# A nanobody against a Clostridiaceae chorismate mutase

The target is a chorismate mutase from Clostridiaceae, an enzyme that converts chorismate to prephenate in aromatic amino acid biosynthesis.

Target sequence: MYSIRGAITVERDTKEEVFTATTELFEKIVEENNLNIKDVFTIIFTATKDIKSAYPAEALRNIGLKHISYMCMQEMDVENSLNKCIRILVLVNGDKRQSEVKNVYLREAINLRPELNEGI

The site is mostly helical. It combines the acidic residues Glu16, Glu17, Glu24 and Glu27 with Thr20, Thr23 and the nonpolar Phe19, Phe26, Val30, Ile37, Ala59 and Ile63. Loop residues, including Asn34 to Asn36 and Leu65, also take part.

Starting nanobody sequence: QVQLVESGGGLVQAGGSLRLSCAASGSIGIILEMGWYRQAPGKERELVAAITVSGRTNYADSVKGRFTISRDNAKNTVYLQMNSLKPEDTAVYYCNFKLWVVRDNRVGRASYWGKGTPVTVSS

Modelled complex:
Amino acid sequence: MYSIRGAITVERDTKEEVFTATTELFEKIVEENNLNIKDVFTIIFTATKDIKSAYPAEALRNIGLKHISYMCMQEMDVENSLNKCIRILVLVNGDKRQSEVKNVYLREAINLRPELNEGI
Amino acid sequence: QVQLVESGGGLVQAGGSLRLSCAASGSIGIILEMGWYRQAPGKERELVAAITVSGRTNYADSVKGRFTISRDNAKNTVYLQMNSLKPEDTAVYYCNFKLWVVRDNRVGRASYWGKGTPVTVSS
């Protein structure tokens, strides 16, 4: 069992932008990790408090991913943190080691990538 | 399955206006982009206008300032307002929806096309 992390931002808090951003992020996670979607059993989302238009999980249900357990939570309200940000944690059945997973950070969330933050 | 239905085509005199609409039905899922393409006899199908879910638009140079693309997300419908029509605008107009899909246990993208609506601009 292993997990994959990611994040993306939206420009505006709309249902359409939340759904498109969430689906884009998950598509990239599937591609970068060569995932079989049947092996994904849980996805946890967080969204910053300035995202109120929709649940990110609804996007993945709408494209047919209904076997997955979802939870959507509010992100911690840390001062000077990234705004309009959706984070994802994907739990996967399989034998891949955590050192082998490819975490995905898109749009303004690229600043959350560990290699860009030099040891953070 | 997704079905696209165009309407609003027909015969119009040069300088006139038409409004095309295209409604999507079925298992839509998540729309990425909607657009209008046209094909005149003996020519290749060409982009006329496209609009993303975020509202960003892209127009062919030949229609800029005359045509306006818009959408109604609640109705899964895209519109093309065609003003100052010219005989060169005569074509079959096709709507196109690009959607997110799940296929072969992966997330991907698919294009769906309408059957087309003819537009004739007489001089």
């Amino acid at each position: 069992m292993y997990s994959i992390r990611g994040a993306i931002t939206v420009e505006r808090d709309t249902k359409e932008e939340v759904f498109t951003a969430t689906t884009e992020l998950f598509e990239k996670i599937v591609e970068e990790n060569n995932l079989n979607i049947k092996d994904v059993f849980t996805i946890i989302f967080t969204a910053t408090k300035d995202i109120k238009s929709a649940y990110p999980a609804e996007a993945l249900r709408n494209i047919g991913l209904k076997h997955i357990s979802y939870m959507c939570m509010q992100e911690m309200d840390v001062e000077n943190s990234l705004n309009k940000c959706i984070r994802i944690l994907v739990l996967v059945n399989g034998d891949k080691r955590q050192s082998e997973v490819k975490n995905v950070y898109l749009r303004e969330a690229i600043n959350l990538r560990p290699e860009l933050n030099e040891g953070i | 399955q997704v079905q696209l239905v165009e309407s609003g085509g027909g015969l119009v005199q040069a300088g006139g206006s038409l409004r095309l609409s295209c409604a999507a039905s079925g298992s839509i899922g998540i729309i990425l982009e909607m657009g209008w393409y046209r094909q005149a006899p003996g020519k290749e199908r060409e982009l006329v206008a496209a609009i993303t879910v975020s509202g960003r638009t892209n127009y062919a140079d030949s229609v800029k300032g005359r045509f306006t693309i818009s959408r109604d997300n609640a109705k899964n419908t895209v519109y093309l307002q065609m003003n100052s029509l010219k005989p060169e605008d005569t074509a079959v107009y096709y709507c196109n929806f690009k959607l997110w899909v799940v296929r072969d246990n992966r997330v991907g993208r698919a294009s769906y096309w309408g059957k087309g609506t003819p537009v004739t601009v007489s001089s």

Residues are numbered sequentially along each chain, without an antibody numbering scheme. All structures and outcomes are computed rather than measured, with each effect judged by comparing the scores of predicted interfaces. Every trial makes one mutation in the best design so far and is compared with that design.

Trial 1. Arg106Leu replaces a CDR3 arginine that only grazes the target's Val30, Asn34, Leu35 and Ile37. The variant ranks far lower, and its position on the target becomes uncertain. Such light contacts do not explain the size of the loss, though arginine's reach or polar tip may matter.

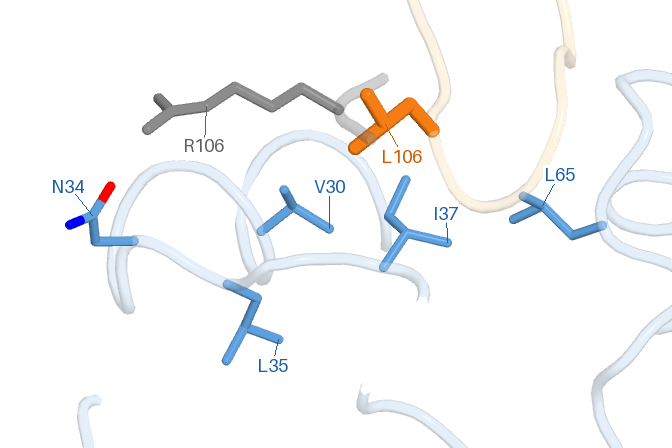
Arg106Leu laid onto the earlier pose, with the old side chain gray, the new one orange, and target Val30, Asn34, Leu35 and Ile37 blue. The close-ups each come from a single predicted structure, whose polar contacts are dashed; some don't hold up in repeat predictions, and the text doesn't count them.

Trial 2. Arg109Tyr changes the CDR3 residue that forms a salt bridge with target Glu27. The mutation is predicted to destabilize the complex greatly. No reliable arrangement of the two chains emerges, probably because a neutral ring cannot replace the charge pair.

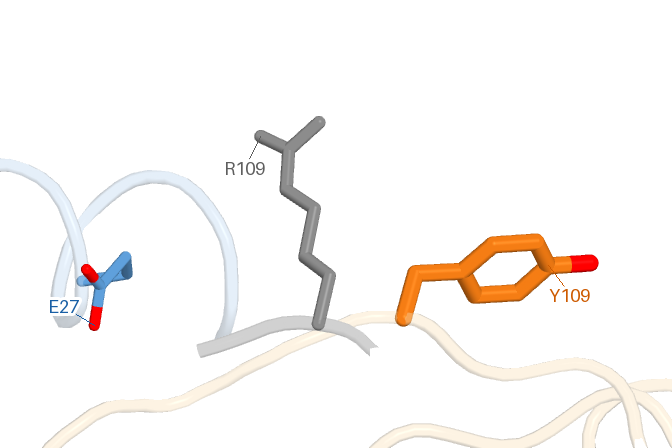
Arg109Tyr beside target Glu27.

Trial 3. Ser54Thr adds a methyl group to a CDR2 serine resting against target Glu17. The ranking is about the same, so serine stays. Threonine meets the same glutamate, and its extra carbon appears to add little.

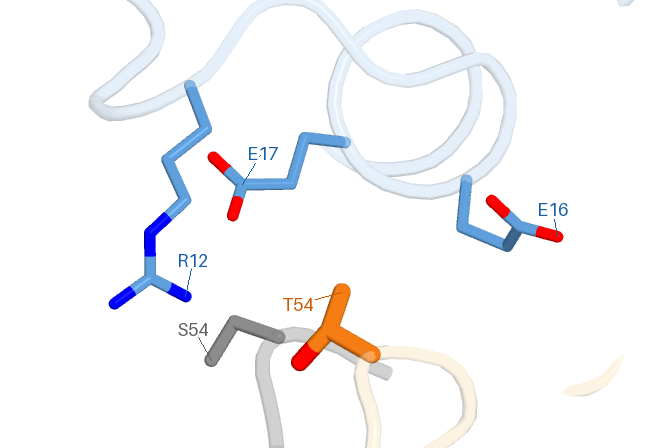
Ser54Thr with target Arg12, Glu16 and Glu17.

Trial 4. Arg109Lys exchanges the partner of target Glu27 for another positively charged residue. By the score, the variant is inferior. Lysine holds no steady contact with the target, suggesting that charge alone is insufficient. Arginine reaches farther, and its guanidinium group can offer a carboxylate two hydrogen bonds at once.

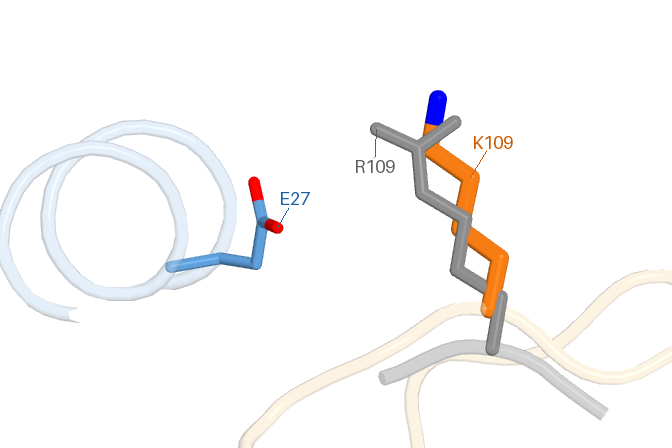
Arg109Lys beside target Glu27.

Trial 5. Gly29Phe puts an aromatic ring on a CDR1 residue that just brushes target Asn62. This design ranks far lower and cannot be placed with confidence. The ring may crowd its surroundings or reshape the loop, but the contacts leave the cause open.

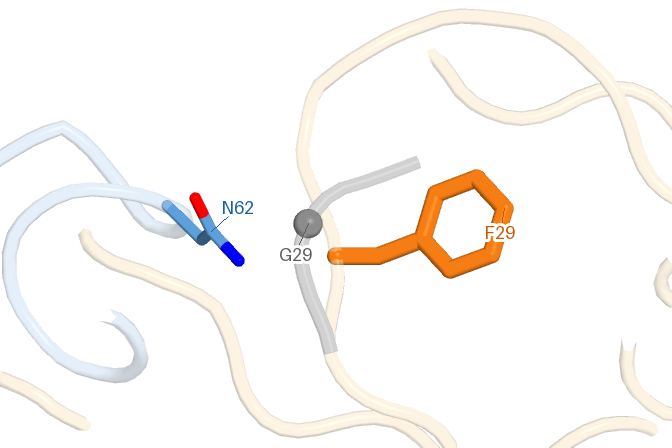
Gly29Phe near target Asn62.

Trial 6. Arg109Ser substitutes a short polar side chain for the arginine paired with target Glu27. The change is predicted to destabilize the complex. The binder's placement is uncertain, plausibly because serine has neither the charge nor the length for the salt bridge.

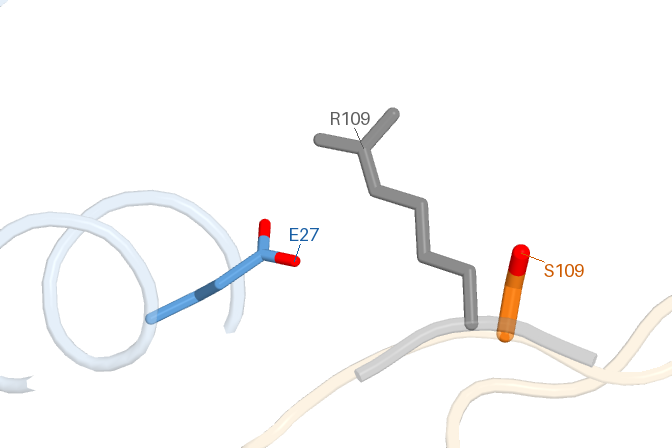
Arg109Ser with target Glu27.

Trial 7. Trp100Phe reduces the size of a CDR3 aromatic residue lying against the target's Thr23, Glu24 and Glu27. The variant ranks higher and becomes the best design so far. Phenylalanine touches the same three residues, so the contacts alone do not explain the gain. A single ring may fit more easily against the threonine methyl and the glutamate methylenes.

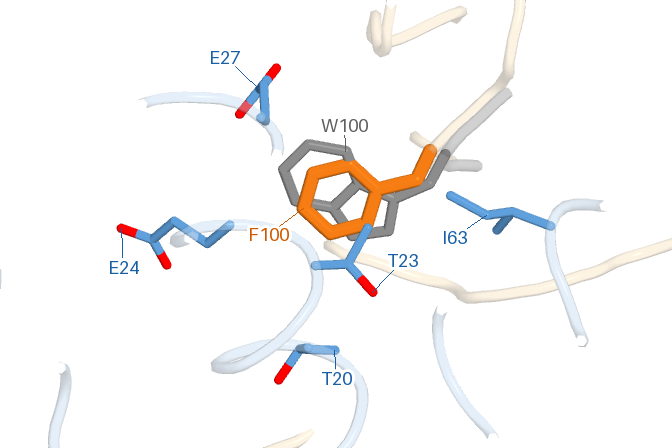
Trp100Phe among target Thr20, Thr23, Glu24, Glu27 and Ile63.

Trial 8. Arg109Asp reverses the charge of a residue that now both leans on target Glu27 and forms a salt bridge with it. The result is far inferior by the score, with no dependable binding geometry. Aspartate removes the charge pair and is probably repelled by this acidic stretch of helix.

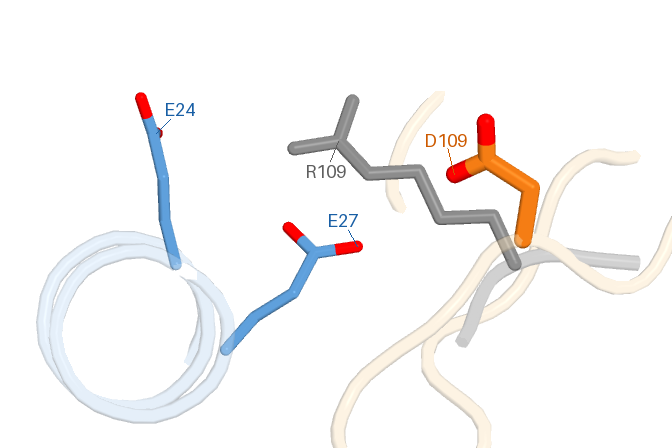
Arg109Asp laid onto the earlier pose, with target Glu24 and Glu27.

Trial 9. Ile30Lys introduces a charge in CDR1, where isoleucine sits against the target's Phe19, Thr20 and Ile63. A large destabilization of the complex is predicted, and the binder has no well-defined position. The likely cost is stripping water from an ammonium group in a mostly nonpolar patch.

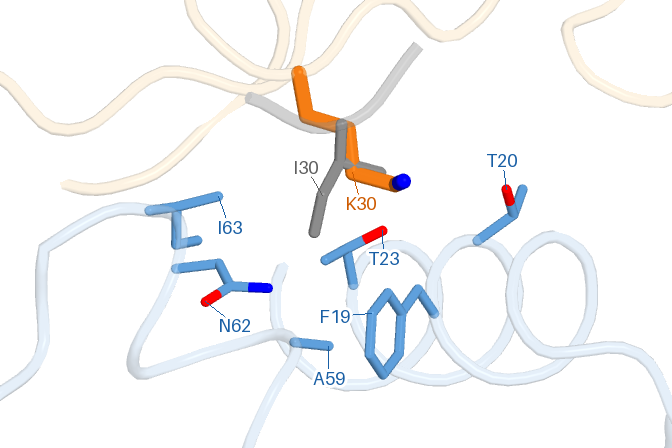
Ile30Lys with target Phe19, Thr20, Ala59 and Ile63.

Trial 10. Arg106Phe replaces an arginine that, in the best design so far, lies against target Val30 and hydrogen-bonds to target Asn34. The variant ranks far lower, and its docking is uncertain. Phenylalanine, like leucine, supplies nonpolar surface but no side-chain donor, which suggests that this position needs arginine's polar end.

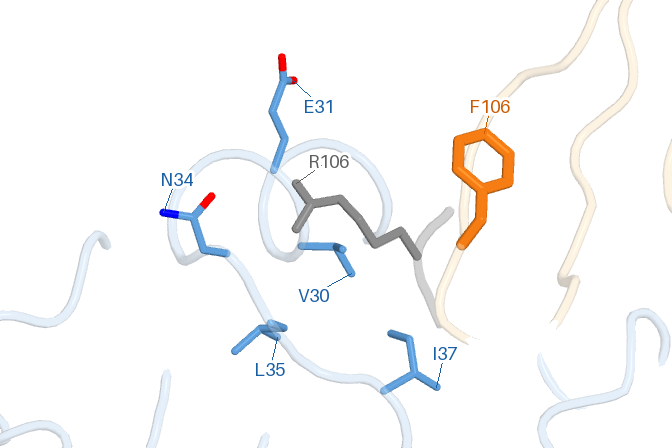
Arg106Phe near target Val30, Glu31, Asn34, Leu35 and Ile37.

Trial 11. Val107Gly removes a CDR3 side chain nestled against the target's Phe26 and Glu27. This is predicted to destabilize the complex severely, and no convincing placement remains. Glycine gives up nonpolar contact and may also loosen the loop that carries Arg106 and Arg109.

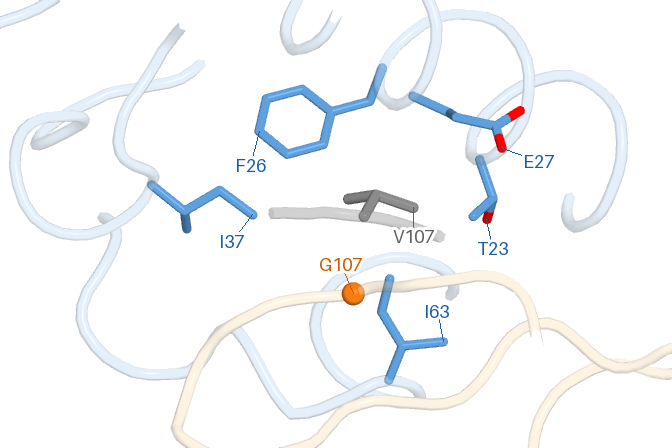
Val107Gly laid onto the earlier pose, with target Thr23, Phe26, Glu27, Ile37 and Ile63.

Trial 12. Val107Lys puts a long, charged side chain in place of the same valine, beside target Phe26 and Glu27. By the score it is far inferior. The binder again lacks a reliable orientation. Despite the nearby glutamate, the two mutations at this position point to a need for compact hydrophobic bulk.

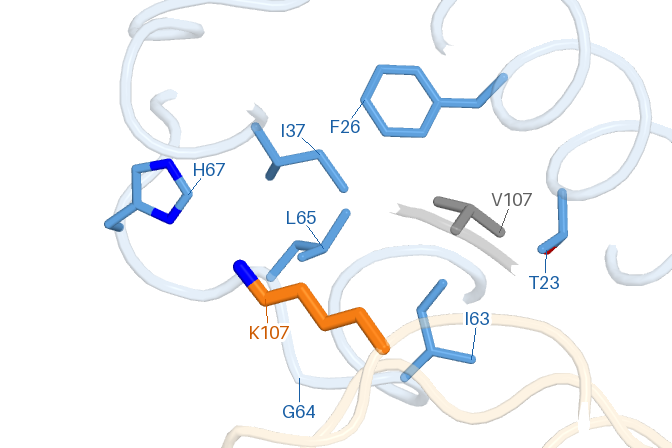
Val107Lys laid onto the earlier pose, with target Phe26, Ile37, Ile63 and Leu65.

Trial 13. Val53Ile lengthens a CDR2 side chain that touches the target's Glu16 and Thr20. The ranking hardly moves, and the mutation is not kept. Isoleucine has the same two neighbors, so added nonpolar surface seems to bring no benefit here.

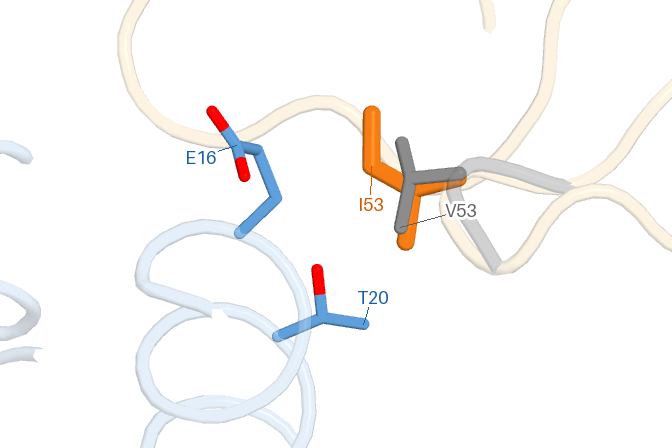
Val53Ile beside target Glu16 and Thr20.

Trial 14. Val53Ser trades that valine, against target Glu16 and Thr20, for a small residue bearing a hydroxyl. The mutation is predicted to stabilize the complex and is carried forward with Trp100Phe. Serine stays against Thr20 and forms a hydrogen bond with it. Neither the valine nor the isoleucine side chain can make this bond, which probably accounts for the gain.

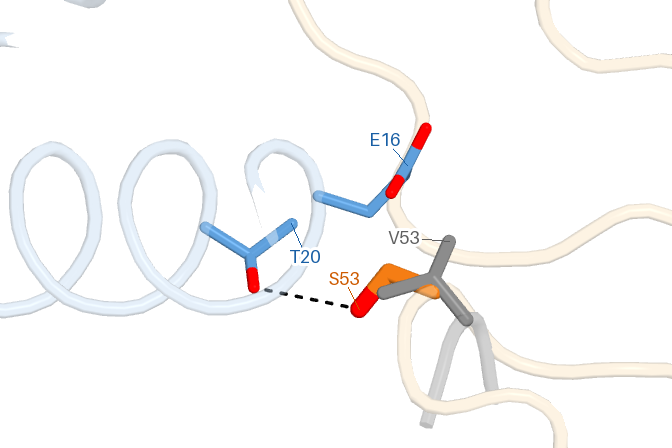
Val53Ser beside target Glu16 and Thr20.

Trial 15. Gly29Ile places a branched side chain where glycine lightly touches target Asn62. The variant ranks about level, so glycine remains. The new isoleucine finds no lasting target contact, although the binder's neighboring Ile28 now meets Asn62. Glycine thus appears dispensable in this design, despite the result with phenylalanine in the starting one.

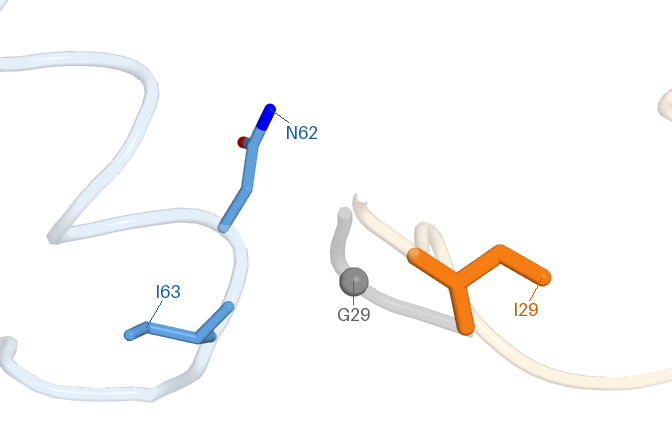
Gly29Ile near target Asn62 and Ile63.

Trial 16. Ile30Val takes one carbon from the CDR1 residue in contact with the target's Phe19, Thr20, Ala59 and Ile63. Superior by the score, this variant becomes the best design so far. Valine keeps all four contacts, while binder Ser53 gains contact with target Glu16 and binder Phe100 with target Thr20. A smaller side chain that is still nonpolar may let the other loops settle closer.

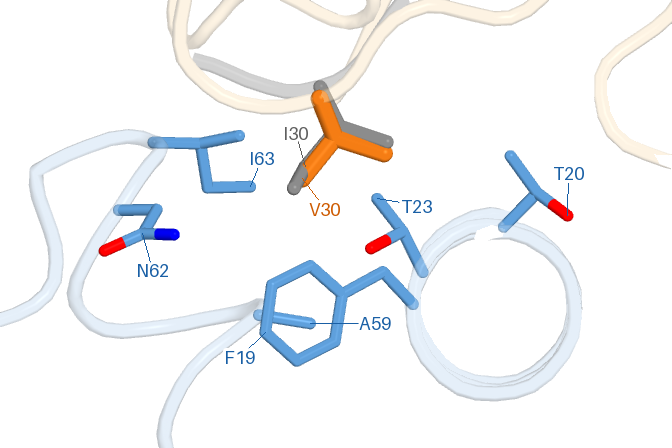
Ile30Val with target Phe19, Thr20, Ala59 and Ile63.

Trial 17. Asn105His alters a CDR3 residue that rests on target Asn36 and shares a backbone-to-backbone hydrogen bond with target Ile37. Predicted stability is essentially unchanged, and asparagine is retained. Histidine preserves both interactions and also touches target Lys38, while binder Asn73 gains a hydrogen bond to target Glu16. The main-chain bond, available to either residue, may matter more than these additions.

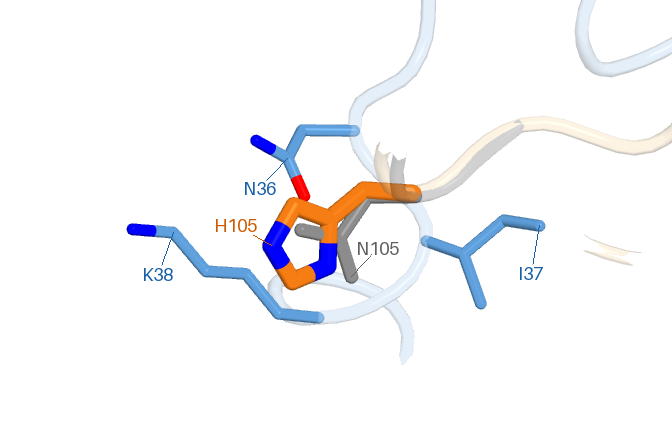
Asn105His with target Asn36, Ile37 and Lys38.

The best design overall is Ile30Val+Val53Ser+Trp100Phe. It ranks far higher than the starting nanobody, and its interface is predicted with confidence.

Final nanobody sequence: QVQLVESGGGLVQAGGSLRLSCAASGSIGVILEMGWYRQAPGKERELVAAITSSGRTNYADSVKGRFTISRDNAKNTVYLQMNSLKPEDTAVYYCNFKLFVVRDNRVGRASYWGKGTPVTVSS

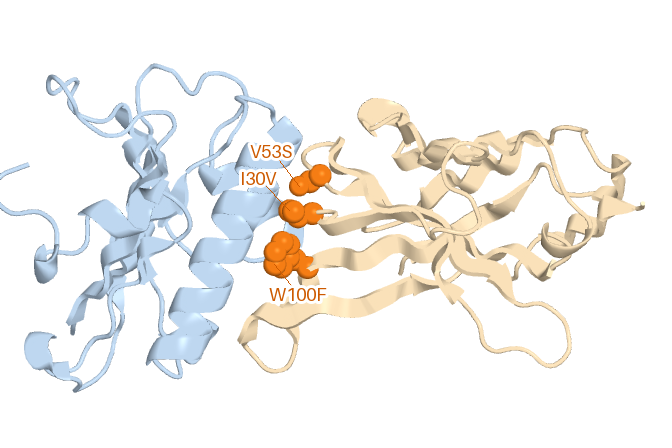
The whole final complex, with the target pale blue, the binder pale orange and the side chains of Ile30Val+Val53Ser+Trp100Phe as orange spheres.

## What the target asks of a binder

The predictions favor compact nonpolar side chains at three binder positions. Valine at 30 meets the target's Phe19, Thr20, Ala59 and Ile63, valine at 107 meets Phe26 and Glu27, and phenylalanine at 100 lies along the helix from Thr20 to Glu27. At 30 and 100, the smaller of two similar residues ranks higher.

Among polar contacts, the predictions favor arginine at 109 for the salt bridge with target Glu27, where even lysine falls short. They also favor arginine at 106, which in the final model lies against the target's Val30 and hydrogen-bonds to its Asn34 and the backbone of its Leu35. At 53 they prefer serine, a hydrogen-bond partner for target Thr20. Positions 54 and 105 each tolerate the one alternative tried. Binder Arg56 pairs with target Glu11, and binder Val102 touches target Ile63 and Leu65, but no trial tests their importance.

By these predictions, a designer should avoid replacing Arg106 or Arg109, especially with a hydrophobic residue at 106 or with tyrosine or aspartate at 109. Also strongly disfavored are phenylalanine at 29, loss of the side chain at 107, and lysine in the nonpolar contacts at 30 or 107.